The target was a TNase-like domain-containing protein from Magnetospirillum moscoviense. The site spanned several of its strands and the loops beside them, and the binder was an antibody Fv.

Target sequence: MLAASAAPAAEPLPGPIRAEVLRIIDGDTFQARLRVWLDTEVTVLVRVRRLDTDELHGPCRPRALSARDALTRLLPGWVTLTDIAHDKYGGRVDATVTLPDGTDLAAAMAGWGKACR

Starting design: VH: EVQLVESGGGLVQPGGSLRLSCATSGYNFNSGYLHWMRQAPGKGLEWVAGILIVFGFPSHNQRFMDRFTISVDKSTSTAYMQMNSLRAEDTAVYYCARTVDDSSSYGHLALAVWGQGTLVTVSS VL: DIQMTQSPSSLSASVGDRVTITCRASQDIDGFLNWYQQKPGKAPKLLIYYADSLQSGVPSRFSGSGSGTDYTLTISSLQPEDFATYYCQQDFSEPYTFGQGTKVEIK

Modelled complex:
């Protein structure tokens, strides 16, 4: 059976996919290099599912910076992605992020949810 | 050298269908995004569809989604765009373009490599 | 949809001139803006991505700047090979959209 990857029926992709953390963007988004197979890597922005932090551009910048600092402290060099889906924002996927010790990243970030809107 | 080659354009009557092809060589086909753009004669560029190749996650410009569908065949390193119910206003040069993945790209859809384009003419 | 408006639509300039092209987005696109060059009969060529990052192999006389809704492409010293049409393009959110283009002509 030839697997043609088309149509939304492939989302969410259950994973797990190993991801190398490259840089932190804001409190709920980071850049990662995903290793899908031995010879295939793709770099994307990862938007953490079930986490929505304050925007860096706007009146809640101090809270947004605090959330980014928290994400920076919590993210190690590698994480595991599951439930990966297309995001309408360019170069971004939505995913559940699990730390190496099994911790759900969104749960660990629960105190930094968006307060300004 | 990374190359993209489009094919499948030509003359078609209104209501007809075409399948465009975009073959990648010189790069790992699965690593990154591939998009279709179009340019009507004398006009600007318009995004039609894209795909995150390794996962097969398609994105379609909503104005065309019902008529134009992107897909990939990883075994031949080729992307496709199926175009149905073609209309005169779909007459354009169609380009495929893709990212070449590196960490400096910052996850953006920077289309570093473009094909030469393939002309689709929809006319009676 | 995010509308991208370029200014000017065309300009005439001499070799050696500093050329500035602006692009305005209808909403904040957070720096997710690319610049392309297109010559007649050819595919577009990426110049700048993410507002100000120079694509590999592109001469350093090209630079990008801007944030929010306002972005600028600058050619510091125009060369004969730079006469072309320039497009901005946002990749912030779908559908990805292009500006209408700016034609740079000699003289």
């Amino acid at each position: 059976m030839l697997a043609a990857s088309a149509a939304p029926a492939a989302e969410p992709l259950p994973g797990p996919i190993r991801a190398e953390v490259l840089r932190i963007i804001d409190g709920d988004t980071f850049q990662a290099r995903l290793r899908v197979w031995l010879d295939t890597e793709v770099t994307v922005l990862v938007r953490v599912r079930r986490l929505d932090t304050d925007e860096l551009h706007g009146p809640c910048r101090p809270r947004a910076l605090s959330a980014r600092d928290a994400l920076t402290r919590l993210l190690p060099g590698w994480v595991t992605l599951t439930d990966i889906a297309h995001d309408k924002y360019g170069g971004r996927v939505d995913a559940t992020v699990t730390l190496p010790d099994g911790t759900d990243l969104a749960a660990a970030m629960a105190g930094w949810g968006k307060a300004c809107r | 050298e990374v190359q993209l080659v489009e094919s499948g354009g030509g003359l078609v009557q209104p209501g007809g269908s075409l399948r465009l092809s975009c073959a990648t060589s010189g790069y790992n086909f699965n690593s990154g995004y591939l998009h279709w753009m179009r340019q009507a004669p004398g006009k600007g560029l318009e995004w039609v569809a894209g795909i995150l190749i390794v996962f097969g996650f398609p994105s379609h410009n909503q104005r065309f989604m019902d008529r134009f569908t992107i897909s990939v065949d990883k075994s031949t390193s080729t992307a496709y765009m199926q175009m149905n119910s073609l209309r005169a206003e779909d007459t354009a040069v169609y380009y495929c373009a893709r990212t070449v993945d590196d960490s400096s790209s910052y996850g953006h859809l920077a289309l570093a490599v473009w094909g030469q384009g393939t002309l689709v003419t929809v006319s009676s | 949809d995010i509308q991208m408006t370029q200014s000017p639509s065309s300009l005439s300039a001499s070799v050696g001139d500093r050329v500035t092209i602006t692009c305005r987005a209808s909403q904040d696109i957070d720096g997710f803006l690319n610049w392309y060059q297109q010559k007649p009969g050819k595919a577009p060529k990426l110049l700048i991505y993410y507002a100000d990052s120079l694509q590999s192999g592109v001469p350093s006389r090209f630079s990008g700047s801007g944030s929010g809704t306002d972005y600028t492409l600058t050619i510091s010293s125009l060369q004969p090979e730079d006469f072309a049409t320039y497009y901005c393009q946002q990749d912030f959110s779908e559908p990805y959209t292009f500006g209408q283009g700016t034609k740079v002509e000699i003289k």

Every structure and outcome here was computed, and none was measured. Numbering runs sequentially along each chain, without an antibody scheme.

## Variant 1

For VH S31D/F55Y with VL F32W, the predicted binding outlook was strongly negative against the start. VH Ser31 had hydrogen-bonded to the target's Glu41 backbone, VH Phe55 had nestled among target Leu13, Ile17, Leu34 and Val36, and VL Phe32 had rested on target Leu45. A hydroxyl may suit Phe55's greasy patch poorly, but no reliable pose emerged to show that.

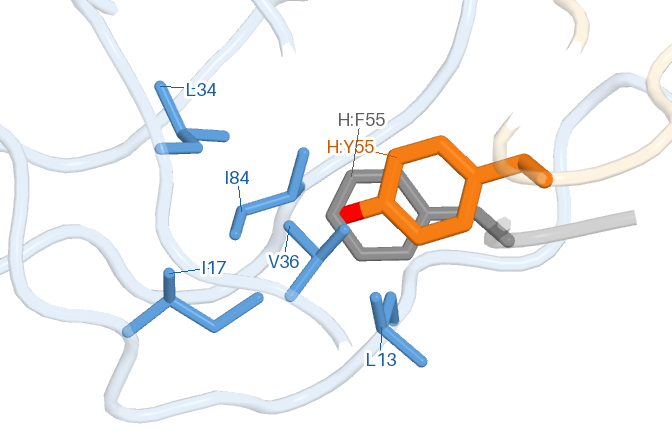
VH F55Y beside target Leu13, Ile17, Leu34 and Val36, with the old side chain gray, the new orange and the target blue. Throughout, dashed lines are the polar contacts of just the one model drawn; a bond that most other predictions lack is treated as absent in the text.

## Variant 2

Bearing VH F57M and VL D30S, the binder was predicted to bind far less strongly than the start. VH Phe57, in CDR-H2, had lain against target Glu11, Leu13, Ile84, Ala85, His86 and Val93, while VL Asp30 had hydrogen-bonded to target His57. The new placement was uncertain. Flexible methionine may replace a flat ring badly, and serine may fall short of the histidine.

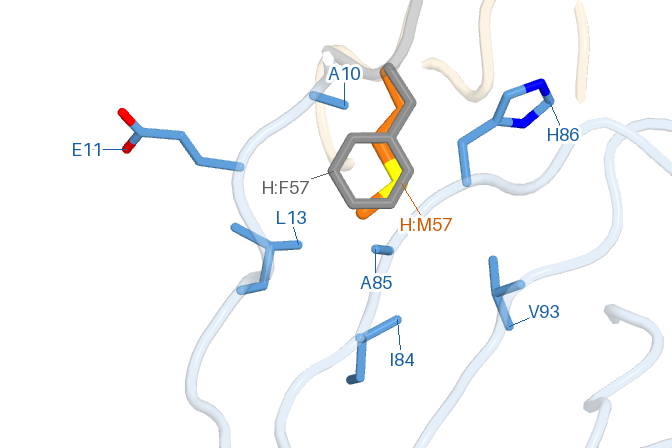
VH F57M among target Leu13, Ile84, His86 and Val93.

## Variant 3

With VH Y33F/P58T, binding was expected to be better than at the start. Tyr33, in CDR-H1, had touched target Gly91; phenylalanine met Val44 as well. VH Pro58 had grazed target Glu11 and His86, and threonine grazed only His86. Shedding the hydroxyl plausibly suited the nonpolar valine, though neither mutation was tried alone. Both were carried forward.

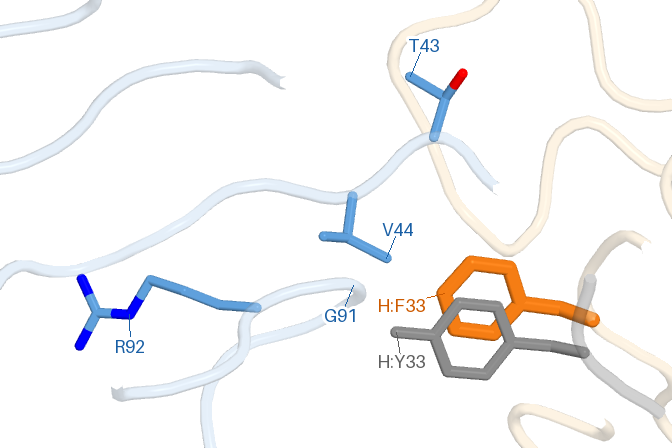
VH Y33F near target Val44 and Gly91.

## Variant 4

The modelled complex with VH F57Y and VL E94D was far looser than with variant 3, the best design so far. VL Glu94 had only brushed target Lys88, whereas VH Phe57 had been surrounded by target residues including Leu13 and Ile84. That makes the added hydroxyl the likelier culprit, although there was no trustworthy pose to check.

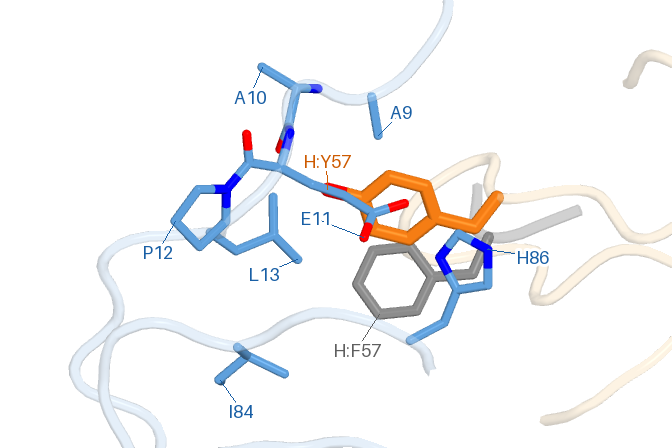
VH F57Y, laid onto the earlier pose, near target Glu11, Leu13, Ile84 and His86.

## Variant 5

The VH N28T/Y106G variant was a weaker predicted binder than variant 3. Asn28, in CDR-H1, had hydrogen-bonded to target Thr40 and the Asp39 backbone; threonine held no lasting contact. In CDR-H3, Tyr106 had leaned on target Arg23 and Ile25, and glycine instead made a backbone hydrogen bond to target Gln31. Its neighbors gained backbone bonds too, but VH His108 came off target Gly90 and Gly91. Apparently the gains did not cover the losses.

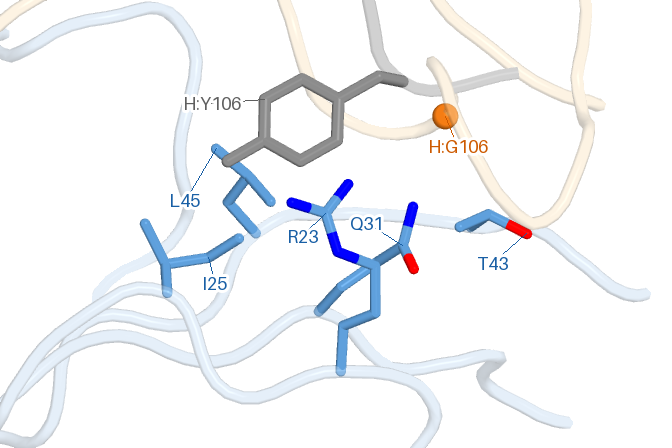
VH Y106G beside target Arg23, Ile25 and Gln31.

## Variant 6

The binder bearing VH D101P/Y106R was computed to engage less tightly than variant 3. VH Asp101 had skimmed target Glu41 through Thr43, and proline lost that touch. Arginine gave up the tyrosine's packing and hardly reached target Arg23. The binder shifted, so that VH Leu109 met target Gly91, but VH His108 left the glycines and VL Asp30 lost target His57. Perhaps rigid proline reshaped CDR-H3.

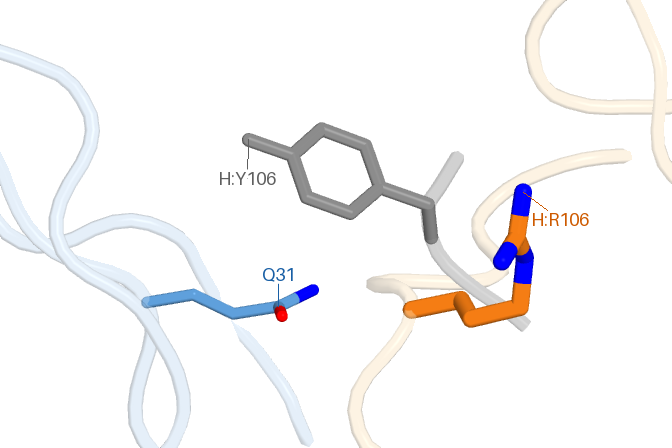
VH Y106R near target Gln31, with the old binder laid onto the new pose.

## Variant 7

For VH V54F/H108L, the computed outlook was far worse than for variant 3. VH Val54 had fitted against target Val36, Thr40 and Val42; phenylalanine, possibly too bulky, kept only Val36. VH His108 had covered target Gly90 and Gly91 and hydrogen-bonded to the Gly91 backbone. Leucine, whose side chain cannot make that bond, lay on target Leu45 instead. VL Asp30 also ended up near the like charges of target Asp26 and Glu55.

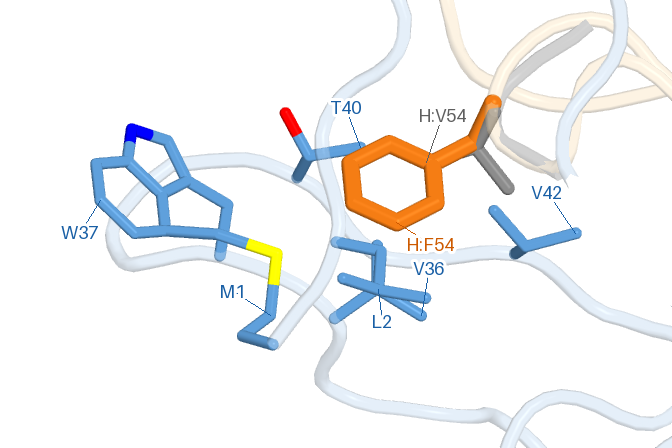
VH V54F beside target Val36, Thr40 and Val42.

## Variant 8

Carrying VH F57H/S105N and VL F92H, the binder was predicted to bind much less strongly than variant 3. VH Ser105 had made only glancing contact with target Gln31 and Thr43. VL Phe92, though, had pressed against target Tyr89 and paired backbones with Gly90. No dependable pose emerged, but smaller, more polar histidines may have been poor substitutes for this ring and the well-packed VH Phe57.

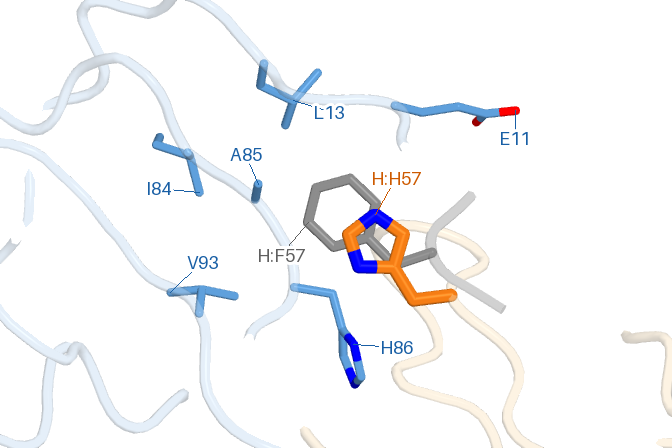
VH F57H among target Leu13, Ile84, His86 and Val93.

## Variant 9

With VH S31P and VL D30R, binding was expected to be far poorer than for variant 3. Both original residues had made hydrogen bonds, to the target's Glu41 backbone and His57 respectively. Proline cannot donate one, and arginine is longer than aspartate and opposite in charge. Either could have mattered; the new contacts were unresolved.

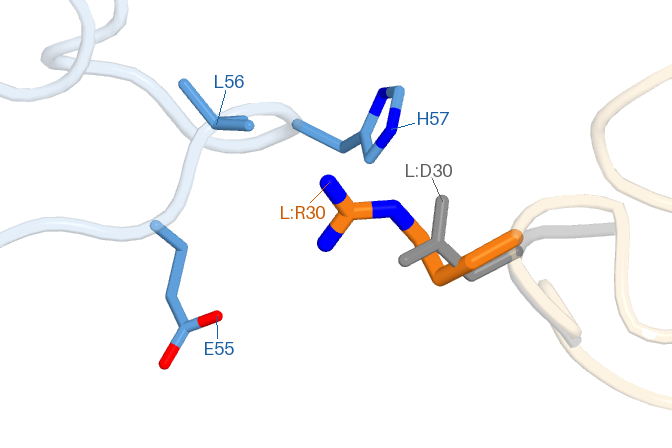
VL D30R, laid onto the earlier pose, near target Glu55 and His57.

## Variant 10

The complex with VH G56P/D101L and VL Y50I was predicted to be much looser than with variant 3. All three positions had been peripheral: VH Gly56 by target Ala9, VH Asp101 by target Glu41 through Thr43, and VL Tyr50 by target Arg23. Such faint contacts do not explain the result, and the variant could not be placed reliably. Proline may have strained CDR-H2.

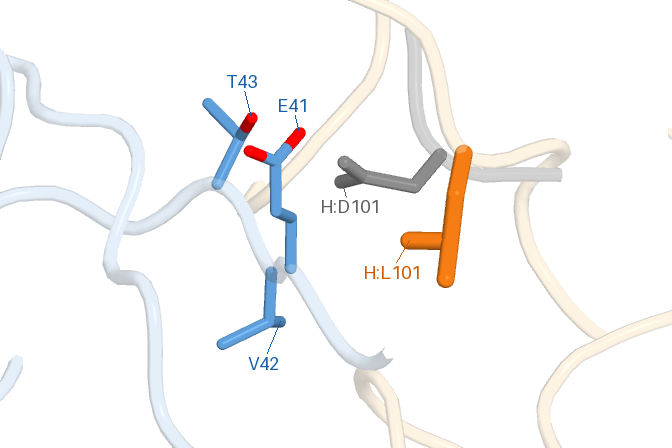
VH D101L, laid onto the earlier pose, beside target Glu41, Val42 and Thr43.

## Variant 11

The variant with VH S31N/H108S and VL E94T was a far weaker modelled binder than variant 3. VH Asn31 traded the target's Glu41 backbone for that of Thr43 and touched Val42. VH Ser108 scarcely reached the glycines that histidine had covered, while VL Thr94 still brushed target Lys88. The binder moved, breaking VH Asn28's hydrogen bonds and bringing VL Asp30 near acidic target Glu55. The original VH residues may have helped hold it in register.

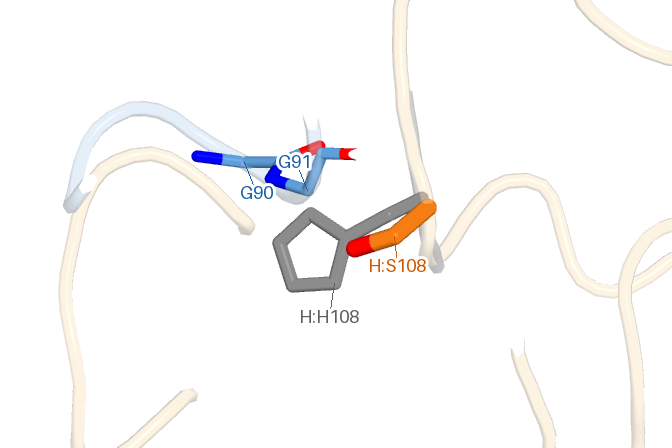
VH H108S near target Gly90 and Gly91, with the old binder laid onto the new pose.

## Variant 12

The binder bearing VH S31I/F33V and VL S93I was predicted to engage far less tightly than variant 3. It lacked the VH Ser31 hydroxyl and the VH Phe33 ring that had reached target Val44 and Gly91. VL Ser93 had sat against target Tyr89. The CDR-H1 losses are plausible causes, but no convincing pose was available to confirm them.

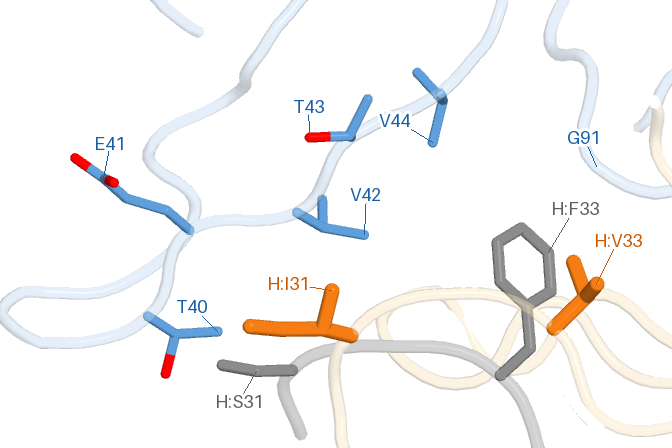
VH S31I/F33V near target Glu41, Val44 and Gly91.

## Variant 13

For VH Y106R/L109M with VL S93I, the predicted outlook was positive against variant 3. In CDR-L3, Ile93 kept serine's contact with target Tyr89 and added Lys88. VH position 109 had no persistent contact before or after, and VH Arg106 exchanged tyrosine's packing for a place near target Arg23, a like charge.

Isoleucine could suit a tyrosine ring and a lysine's hydrocarbon stem, but its share was not isolated. Notice that Y106R and S93I had each appeared in a losing variant, so a group's result need not describe its members. All three mutations were carried forward.

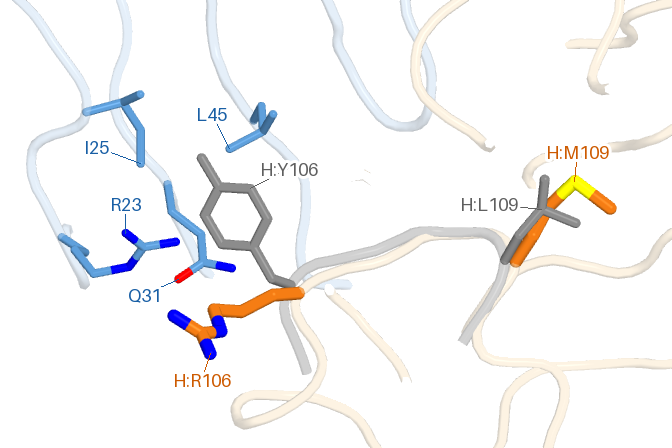
VH Y106R/L109M near target Arg23, Ile25, Gln31 and Leu45.

## Variant 14

Bearing VH T58P/S105G and VL F92L, the binder was computed to bind less strongly than variant 13, now the best design so far. There, VH Thr58 had made a backbone hydrogen bond to target His86; proline, which has no amide hydrogen, lost it. VH Gly105 kept a backbone bond to target Gln31 and added Arg23, and VL Leu92 preserved the contacts with target Tyr89 and Gly90. Elsewhere VH Met109 reached the target's glycines, but VH Ser31 lost target Glu41 and VH Phe57 lost target Val93. Those losses may have tipped the balance.

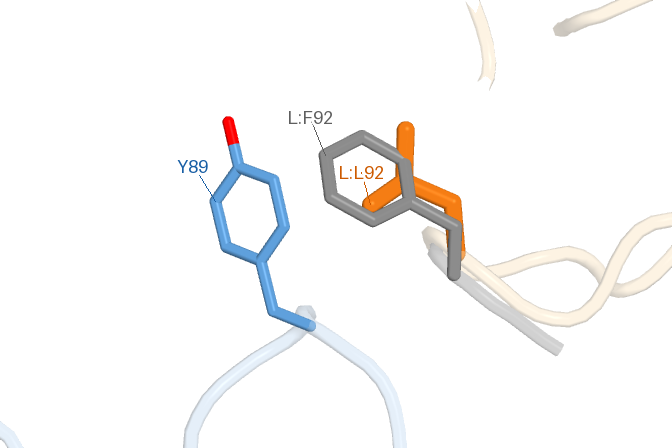
VL F92L beside target Tyr89.

## Variant 15

With VH G32I/S103G and VL Y96S, binding was expected to be much poorer than for variant 13. VH Gly32 had just touched target Val42, VH Ser103 had hydrogen-bonded to target Arg33, and VL Tyr96 had rested on target Gly90. The pose was uncertain, so crowding by isoleucine, the missing hydroxyl and the missing ring all remain possible explanations.

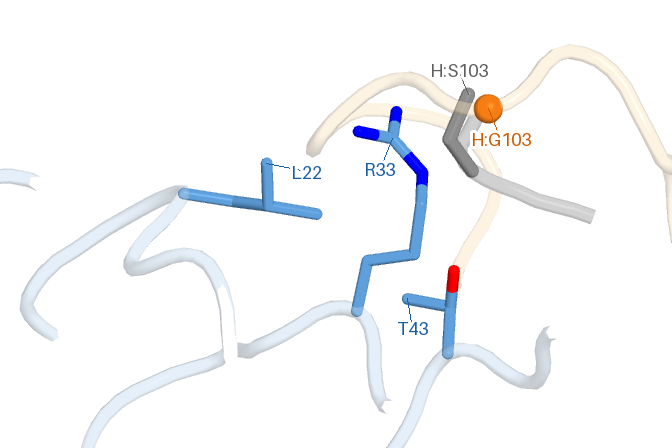
VH S103G near target Leu22, Arg33 and Thr43.

## What the predictions favor

The best design overall was variant 13, with VH Y33F/P58T/Y106R/L109M and VL S93I. It was predicted to bind far better than the start, through a confidently modelled interface.

Final design: VH: EVQLVESGGGLVQPGGSLRLSCATSGYNFNSGFLHWMRQAPGKGLEWVAGILIVFGFTSHNQRFMDRFTISVDKSTSTAYMQMNSLRAEDTAVYYCARTVDDSSSRGHMALAVWGQGTLVTVSS VL: DIQMTQSPSSLSASVGDRVTITCRASQDIDGFLNWYQQKPGKAPKLLIYYADSLQSGVPSRFSGSGSGTDYTLTISSLQPEDFATYYCQQDFIEPYTFGQGTKVEIK

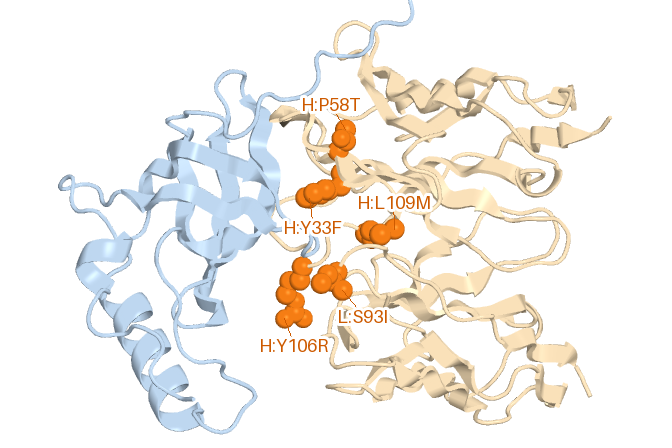
The final complex, with the target pale blue, the binder pale orange and side chains that differ from the start as orange spheres.

So what does this target want? The predictions favor a nonpolar CDR-H2, with compact Val54 against target Val36 and Thr40, and phenylalanines at VH 55 and 57 around target Leu13. They favor small hydrogen-bonding side chains, VH Asn28 and Ser31, along target Thr40 and Glu41. Around the target loop from Lys88 to Gly91, they favor rings and nonpolar bulk: VH Phe33 and His108, and VL Phe92, Ile93 and Tyr96. VH Thr58, Ser103 and Ser105 supplied further hydrogen bonds.

They disfavor polar or flexible replacements for the CDR-H2 rings, extra bulk at VH 54, new prolines in the binding loops, and giving up VH Ser31 or His108. Because every variant combined mutations, each of these preferences remains an inference.